Q: The target is an HPr-family phosphocarrier protein from Halobacteria: MERTVTVVPEAGLHARPASKLVQTANRFDADVSIGRANDGDDGLVRADSMLSVSGLNVGHGESVRVVAEGAEAADALDAVCDLLTSEVEEGKESESDDTESADDGGDPT
The starting antibody Fv, numbered sequentially along each chain, is: VH: EVQLQQSGAELVRPGASVKLSCTASGFTITKLNIHWVKQRPEQGLEWIGRILVSNGRTEYDPSFQGKATITADTSSNTAYLELSSLTSEDTAVYYCTRKASVGGELRIYWGQGTSVTVSS VL: DIQMTQSPASLSASVGETVTITCRASGNIFNLLAWYQQKQGKSPQLLVYNADELADGVPSRFSGSGSGTQYSLKINSLQPEDFGSYYCQHQVENYRMTFGGGTKLEVK

Predicted starting complex, target first:
């Protein structure tokens, strides 16, 4: 069972969004694969592979094909595709929210 | 009642083969991923492999290639693990396991385990 | 392959103590880490998944944390039923379940 969606978040599918996708797919009893819409079956990678998913280099506005097999394939497709098409997570979190501890005394020993 | 019921204990000789069963109760295995895990006495857990029952696709840990064969029979609602050319290193408890998303929460169901003892 | 190193291999503690068990991965596992409890003679049971999400029915004295290559399971105020073995596990490649070597938690 499969679905093609356009990636909505501005961040696309790089390392951090890819890890969220893998975490989401891994909650279900389903074999999930993803690829660029025009790359055919040879372009599909397993959604349990962080390196392969991030290596797709999918950006905002690009179309992806999501393929799922197994008992929870429909639920896995819904969850993965909702993640890919959700504008709710705009990435308004500043990179500065994860500031390094300034109180290390300047000596890591 | 959702259960994975495994076959009983096996005492076998070196060089023989054994076929362990894992029968689903309260659900069907037709579309499930069924995993097999080995635990030797006083040791940790080792993943053997899995089968996607709907299409028969299998994956094995490289250390179990040629040792283990995973199959399923949807008519009996049963998955199988066959172990060949048994040695003392195959003495272990073998578990079948599956996952499910229940009410949005991850659940992992384990069989009770099957003890295999390889003795000369 | 990403390997898991679990420590300590064994741990003695008293009821009421707080203990921490650690898993280190040989590469980034992106919080795709689970913790299991196994009591003597029983099947493993899921405690935590995705590094910090408690499984249904698990007491709140259990908590998971970590990121990248370093992860921990913390048990606050140990109860008698908490003694047994604990395993971490990741599933970041090929549907493979990769387990740590385990920690045996024994009563002091």
């Amino acid at each position: 069972m499969e679905r093609t969606v356009t990636v909505v978040p501005e961040a696309g599918l790089h390392a951090r969004p890819a890890s969220k996708l893998v975490q989401t797919a891994n909650r279900f009893d389903a074999d999930v694969s993803i690829g660029r819409a025009n790359d055919g079956d040879d372009g599909l990678v397993r959604a349990d592979s962080m390196l392969s998913v991030s290596g797709l280099n999918v950006g905002h506005g690009e179309s992806v094909r999501v393929v799922a097999e197994g008992a929870e394939a429909a639920d896995a497709l819904d969850a993965v595709c909702d993640l890919l098409t959700s504008e709710v997570e705009e990435g308004k979190e500043s990179e500065s929210d994860d500031t390094e501890s300034a109180d290390d005394g300047g000596d890591p020993t | 009642e959702v259960q994975l019921q495994q076959s009983g204990a096996e005492l076998v000789r070196p060089g023989a083969s054994v076929k362990l069963s894992c029968t689903a109760s309260g659900f069907t295995i037709t579309k499930l991923n069924i995993h097999w895990v080995k635990q030797r006495p006083e040791q940790g857990l080792e993943w053997i492999g899995r089968i996607l029952v709907s299409n028969g696709r299998t994956e094995y840990d490289p250390s179990f290639q040629g040792k283990a064969t995973i199959t399923a029979d949807t008519s009996s609602n049963t998955a199988y693990l066959e172990l060949s050319s048994l040695t003392s290193e195959d003495t272990a408890v073998y578990y079948c396991t599956r996952k499910a998303s229940v009410g949005g929460e991850l659940r992992i169901y384990w069989g009770q385990g099957t003890s295999v003892t390889v003795s000369s | 392959d990403i390997q898991m190193t679990q420590s300590p291999a064994s741990l003695s503690a008293s009821v009421g103590e707080t203990v921490t068990i650690t898993c280190r991965a040989s590469g980034n596992i992106f919080n795709l880490l689970a913790w299991y409890q196994q009591k003597q003679g029983k099947s493993p049971q899921l405690l935590v998944y995705n590094a910090d999400e408690l499984a249904d029915g698990v007491p709140s004295r259990f908590s998971g944390s970590g990121s990248g290559t370093q992860y921990s399971l913390k048990i606050n105020s140990l109860q008698p039923e908490d003694f047994g073995s604990y395993y971490c596990q990741h599933q970041v490649e090929n549907y493979r379940m990769t387990f740590g070597g385990g920690t045996k938690l024994e009563v002091k």
Where do they meet?

A: VH faces an acidic target patch of Asp29, Asp31, Glu69 and Glu72, with Arg46 nearby. VL covers the helix bearing Val22, Gln23 and Asn26, plus Asp48 to Met50. Below, VH or VL marks antibody residues; the rest are the target's. All structures and binding changes come from a prediction model's assessment of each interface, not from measurement.

Q: VH Leu32 grazes Asp29 and Ala71, and VL Asn31 grazes Gln23. Does the VH L32Y, VL N31S variant gain or lose affinity?

A: It loses predicted affinity. The tyrosine rests on Ala71 and the serine still grazes Gln23, but VH Lys99 leaves Phe28. The ring may disturb that neighboring contact.

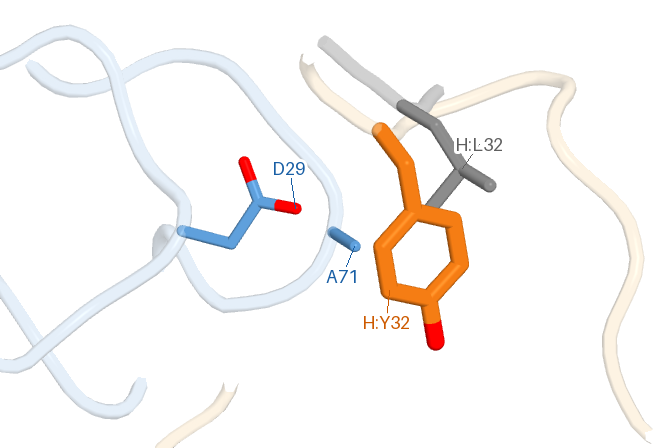
VH L32Y beside Asp29 and Ala71, with the old side chain gray, the new one orange and target residues blue. Dashes in these pictures mark polar contacts in a single prediction; the description keeps to bonds found in a majority of the models.

Q: VH Arg98 brushes Asp29, and VH Gly104 brushes Arg27. Tell me what VH R98V with VH G104L does to affinity.

A: It lowers it sharply in the model, leaving no reliable pose. Lost charge near Asp29 or added bulk in the loop could be responsible.

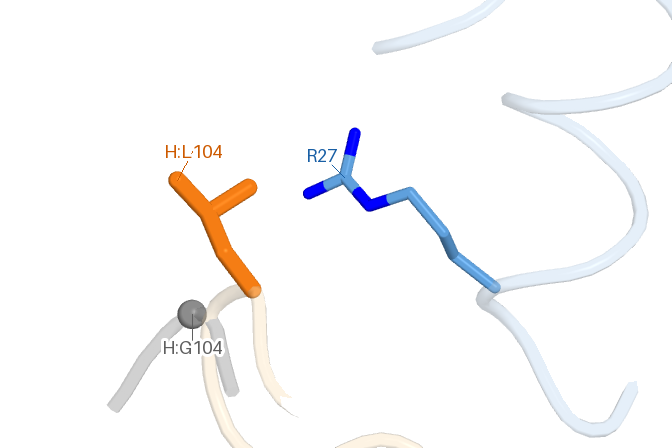
VH G104L near Arg27.

Q: VH Leu32 lies at the edge of Asp29 and Ala71, while VH Glu59 salt-bridges Arg46. Good or bad for binding: VH L32F with VH E59D?

A: Bad, as predicted. The phenylalanine meets both residues, but VH Lys99 again loses Phe28. The aspartate seems too short to reach Arg46.

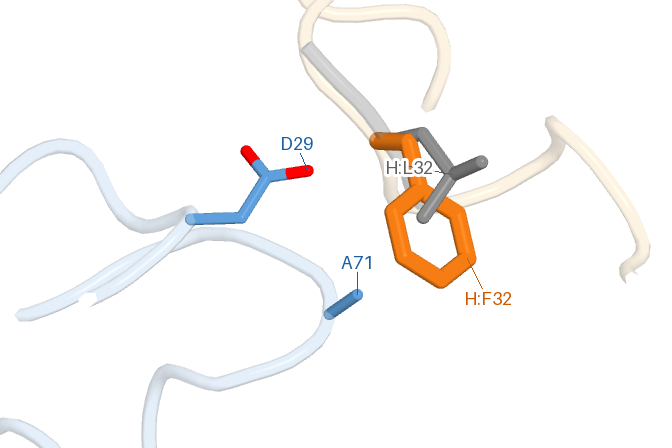
VH L32F beside Asp29 and Ala71.

Q: VL Asn31 skims Gln23, and VL Asn94's backbone hydrogen-bonds to Asp48. What happens to binding with VL N31G and VL N94G?

A: It is expected to stay put. The Asp48 bond goes, while VL Tyr95 gains one to Asp31. Neither asparagine side chain seems essential.

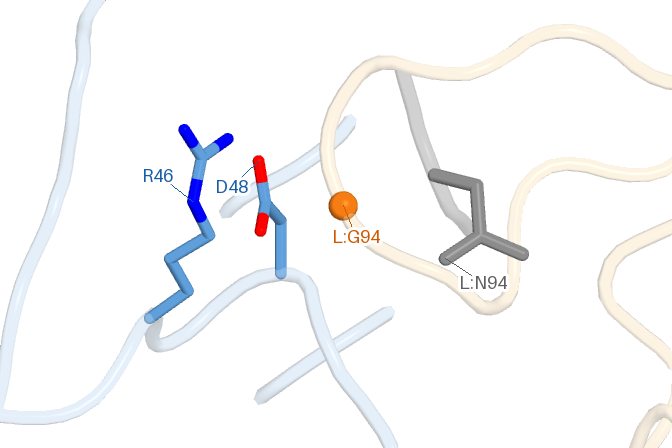
VL N94G near Arg46 and Asp48.

Q: VH Lys99 hydrogen-bonds to the backbone of Asn26 and Phe28 and lies against Phe28 and Asp29. VH Ser101 touches Phe28 and bonds to Glu72 through its own backbone. Is affinity gained or lost with VH K99H and VH S101E?

A: Much is lost, and no dependable pose is predicted. Histidine probably cannot replace lysine's long, charged reach, and Glu72 may repel the glutamate.

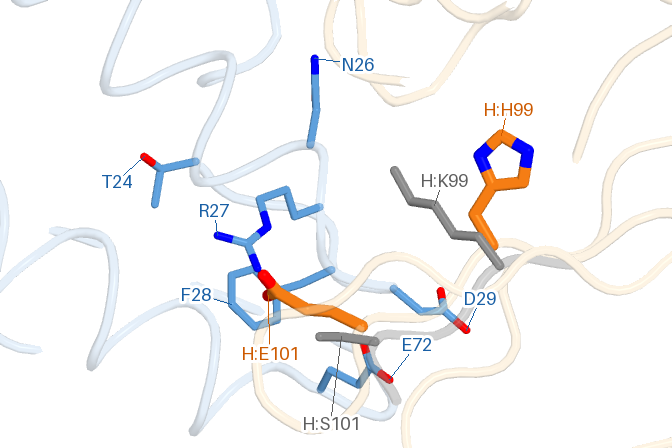
VH K99H and VH S101E, overlaid on the template's pose, near Asn26, Phe28, Asp29 and Glu72.

Q: VH Ala100 grazes Glu72. VL Tyr95 lies against Asp31, Arg46 and Asp48, its backbone bonding to Asp48. What do VH A100V and VL Y95I do to affinity?

A: They leave predicted affinity about unchanged. The valine makes only glancing contacts. The isoleucine gives up the packing but keeps the backbone bond, suggesting the ring is dispensable.

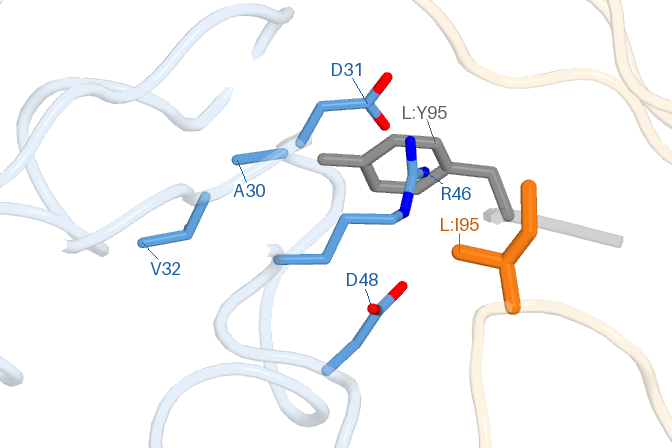
VL Y95I near Asp31, Arg46 and Asp48.

Q: VH Lys99 holds the Asn26 and Phe28 backbone. VL Phe30 rests on Ser19 and Met50, its backbone bonding to Gln23. Good or bad: VH K99T with VL F30I?

A: Very bad in the prediction, with no trustworthy pose. Threonine is probably too short to make the lysine's bonds, though losing the phenyl ring may also matter.

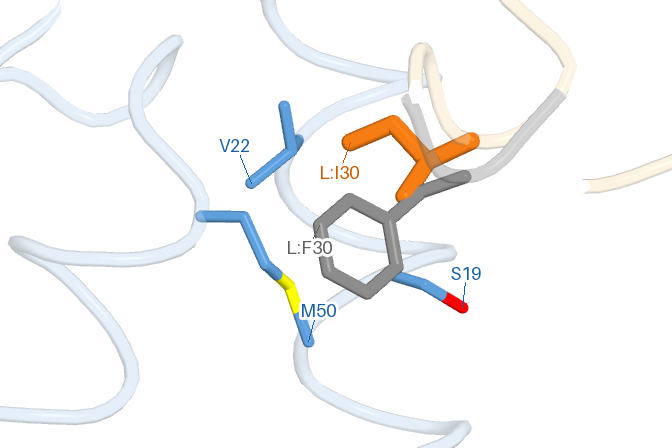
VL F30I near Ser19, Val22 and Met50.

Q: VH Glu59 pairs with Arg46, and VL Leu32 sits against Val22 and Gln23. How does binding respond to VH E59L and VL L32Q?

A: It is predicted to fall. The glutamine keeps Val22 and bonds to Asp48's backbone, but the Arg46 salt bridge disappears, as does VH Arg57's with Asp31. Those lost charge pairs plausibly outweigh the gain.

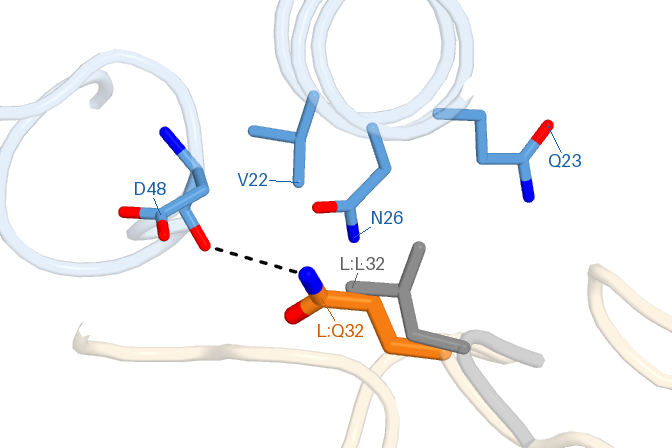
VL L32Q among Val22, Gln23, Asn26 and Asp48.

Q: VH Asn55 hydrogen-bonds to Glu69, and VL Gln91's backbone bonds to Asn26. Does the VH N55R, VL Q91K variant gain or lose affinity?

A: It gains predicted affinity and becomes the template. The arginine salt-bridges Glu69, while the lysine only brushes Asn26 and Asp48. Positive charge likely suits this acidic surface, though the swaps' shares cannot be separated.

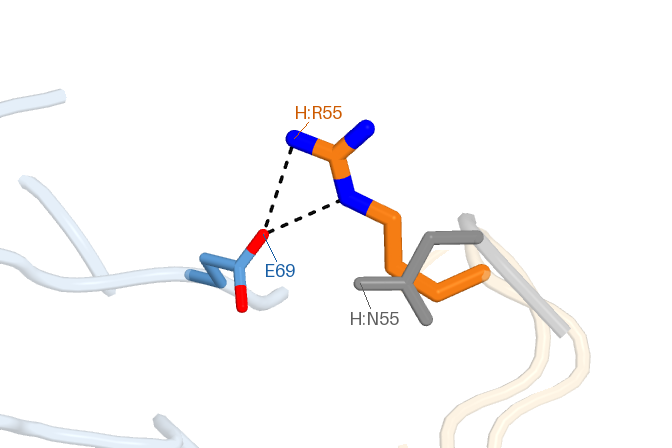
VH N55R beside Glu69.

Q: VH Leu52 lies against Asp31, and VH Lys99 bonds to the Asn26 and Phe28 backbone. Tell me what VH L52R with VH K99Y does to affinity.

A: It lowers it steeply in the model, and the pose becomes uncertain. Losing the lysine may outweigh any attraction to Asp31, or the arginine may crowd its positive neighbors.

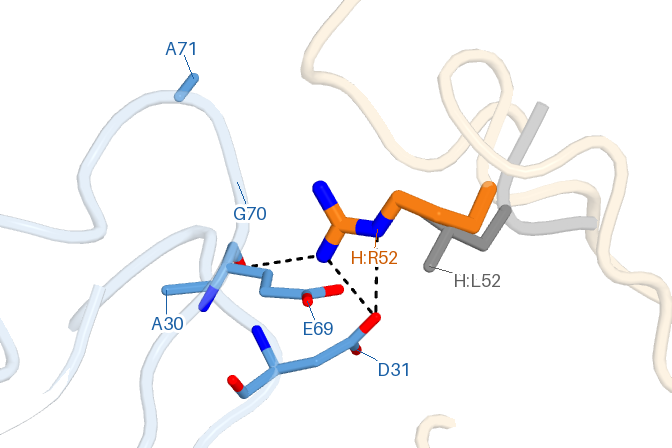
VH L52R near Asp31 and Glu69.

Q: VH Arg57 salt-bridges Asp31 and Glu69, and VL Lys91 skims Asn26 and Asp48. Good or bad: VH R57S with VL K91R?

A: Bad for computed binding. VL Arg91 bonds to Asn26 through its own backbone, but the serine makes no lasting contact. Losing two salt bridges is the likely cost.

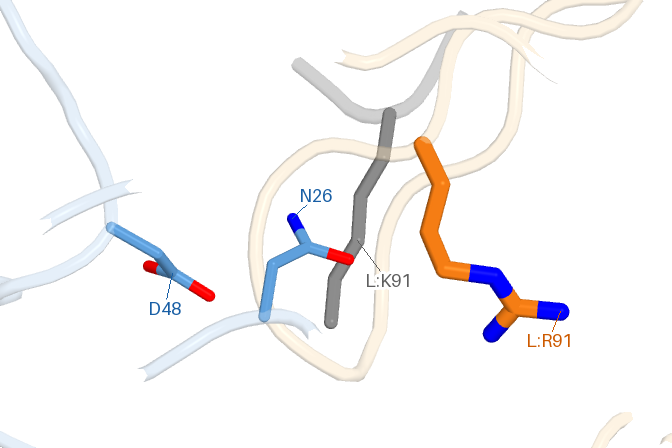
VL K91R near Asn26 and Asp48.

Q: VH Leu32 grazes Asp29 and Ala71, while VL Glu53 has no regular target contact. What happens with VH L32Y and VL E53D?

A: Predicted binding stays about level. The aspartate remains out of contact. The tyrosine meets Asp29 and Ala71, perhaps offsetting VH Lys99's loss of Phe28. The contacts don't settle why it fares differently than before.

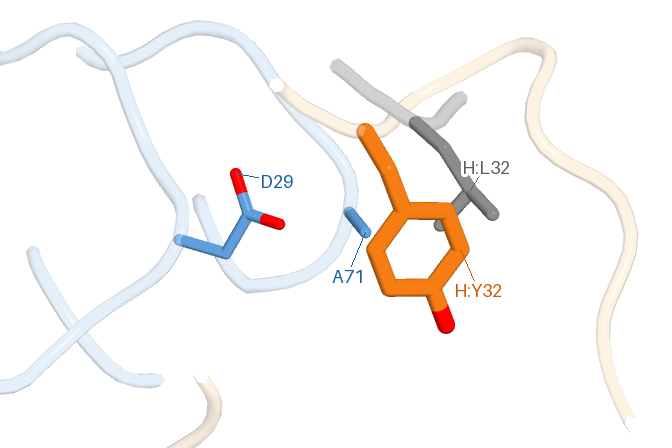
VH L32Y beside Asp29 and Ala71.

Q: VH Lys31 touches Ala71 and bonds to it backbone to backbone. VH Arg57 pairs with Asp31 and Glu69. Do VH K31S and VH R57E gain or lose affinity?

A: They lose predicted affinity. The serine preserves both Ala71 contacts, but the glutamate puts negative charge beside Asp31, which also loses its bonds to VH Asn33 and VH Arg50. Repulsion probably unsettles that cluster.

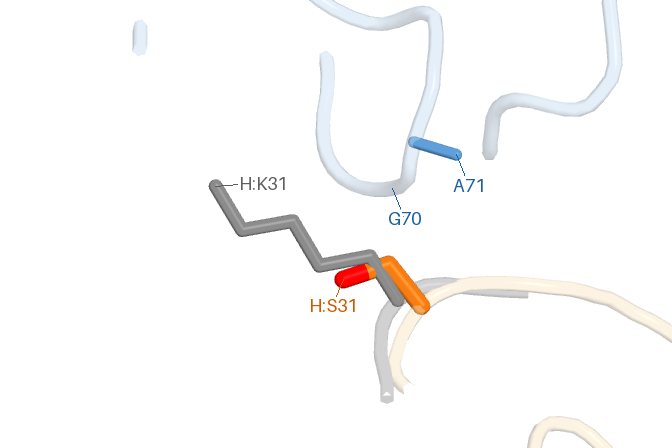
VH K31S beside Gly70 and Ala71.

Q: VH Lys99 grips the Asn26 and Phe28 backbone, and VL Asn50 touches Gln23. What do VH K99N and VL N50H do to affinity?

A: They are predicted to lower it greatly, with no convincing pose. Asparagine can donate hydrogen bonds but lacks lysine's length and charge, a likely cause, though the histidine may contribute.

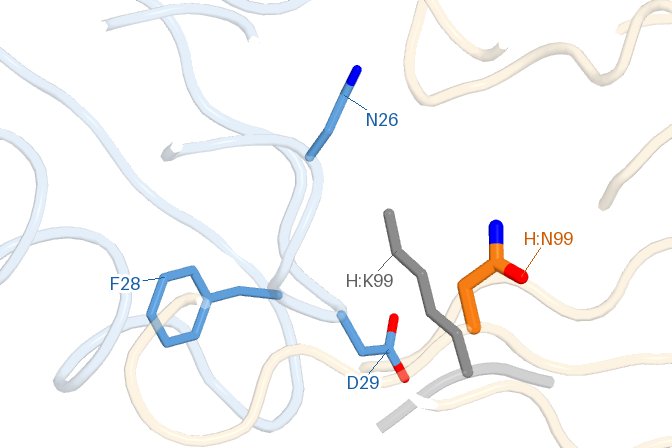
VH K99N, overlaid on the template's pose, near Asn26, Phe28 and Asp29.

Q: VH Leu52 rests on Asp31. VL Phe30 touches Ser19 and Met50, with a backbone bond to Gln23. Good or bad: VH L52D with VL F30M?

A: Very bad in the model, and the pose moves. The methionine keeps only Met50. The aspartate probably repels Asp31, which again loses VH Asn33 and VH Arg50. New salt bridges to Arg27 and Asp48 don't compensate.

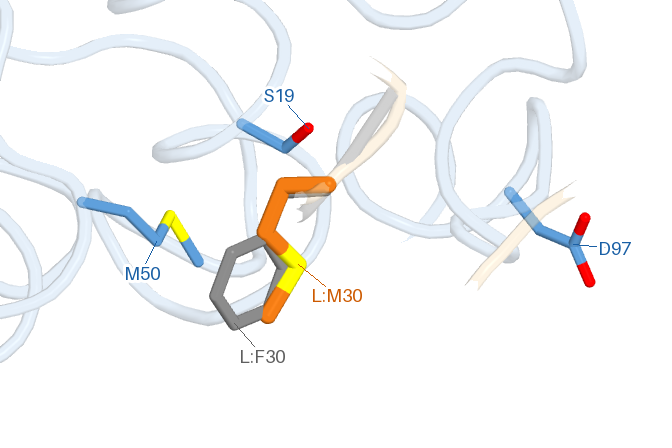
VL F30M near Ser19 and Met50.

Q: VH Leu32 brushes Asp29 and Ala71, and VL Glu93 lies against Ser49. What happens to binding with VH L32A and VL E93D?

A: It is expected to rise, making this the template. Both new residues touch the target only lightly, but VH Arg98 now salt-bridges Asp29 and VH Lys31 meets Gly70. Smaller side chains may let their neighbors settle closer.

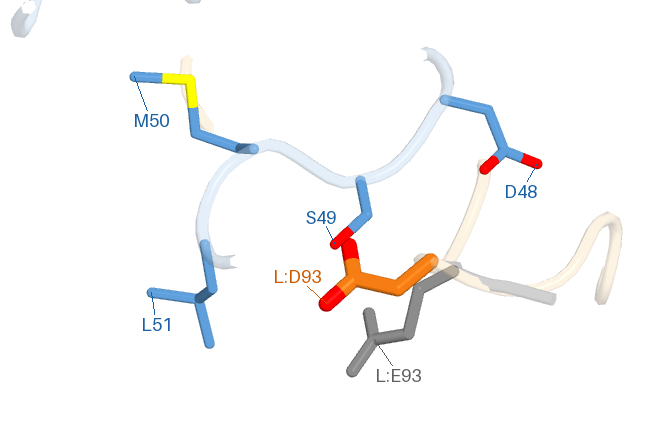
VL E93D near Asp48, Ser49 and Met50.

Q: VL Asn94 now only grazes Arg46 and Asp48, while VL Tyr95 lies against both and Asp31. Is affinity gained or lost with VL N94G and VL Y95P?

A: Predicted affinity is gained, and both swaps stay. The proline makes little contact, but the glycine bonds backbone to backbone with Asp48. VL Lys91 now salt-bridges Asp48 and hydrogen-bonds to Asn26. Glycine and proline may reshape the loop together, since VL N94G brought no gain in its earlier pairing.

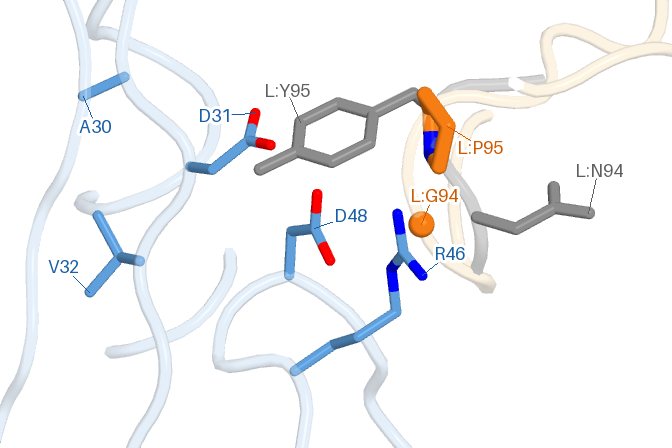
VL N94G and VL Y95P near Asp31, Arg46 and Asp48.

Q: Which design is best overall?

A: That variant, predicted to bind far better than the start, with a confidently modelled interface. It carries VH L32A and N55R, and VL Q91K, E93D, N94G and Y95P: VH: EVQLQQSGAELVRPGASVKLSCTASGFTITKANIHWVKQRPEQGLEWIGRILVSRGRTEYDPSFQGKATITADTSSNTAYLELSSLTSEDTAVYYCTRKASVGGELRIYWGQGTSVTVSS VL: DIQMTQSPASLSASVGETVTITCRASGNIFNLLAWYQQKQGKSPQLLVYNADELADGVPSRFSGSGSGTQYSLKINSLQPEDFGSYYCQHKVDGPRMTFGGGTKLEVK

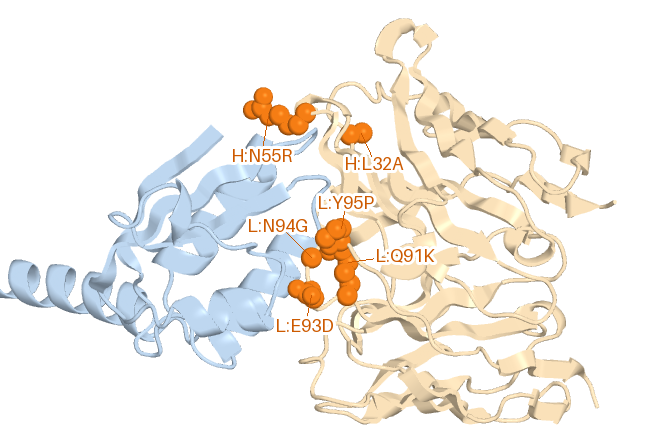
The final complex, with the target pale blue, the antibody pale orange and changed side chains as orange spheres.

Q: What does this target want from a binder?

A: The predictions favor long, positive side chains facing its acids: VH Arg50 and Arg57 at Asp31, VH Arg55 and Arg57 at Glu69, VH Arg98 at Asp29, and VL Lys91 at Asp48. They also favor VH Lys99 against the Asn26 and Phe28 backbone, since every variant replacing it loses a reliable pose, although each carries a second swap.

VH Glu59 supplies an acid long enough for Arg46. Hydrophobic VH Leu52 rests on Asp31, while VL Phe30 and Leu32 cover Met50 and Val22. A small residue at VH 32 and a compact Asp-Gly-Pro at VL 93 to 95 appear to help neighbors engage. The predictions argue against acids beside Asp31, shortening the salt-bridging side chains, and rings at VH 32, which consistently accompany VH Lys99's loss of contact with Phe28.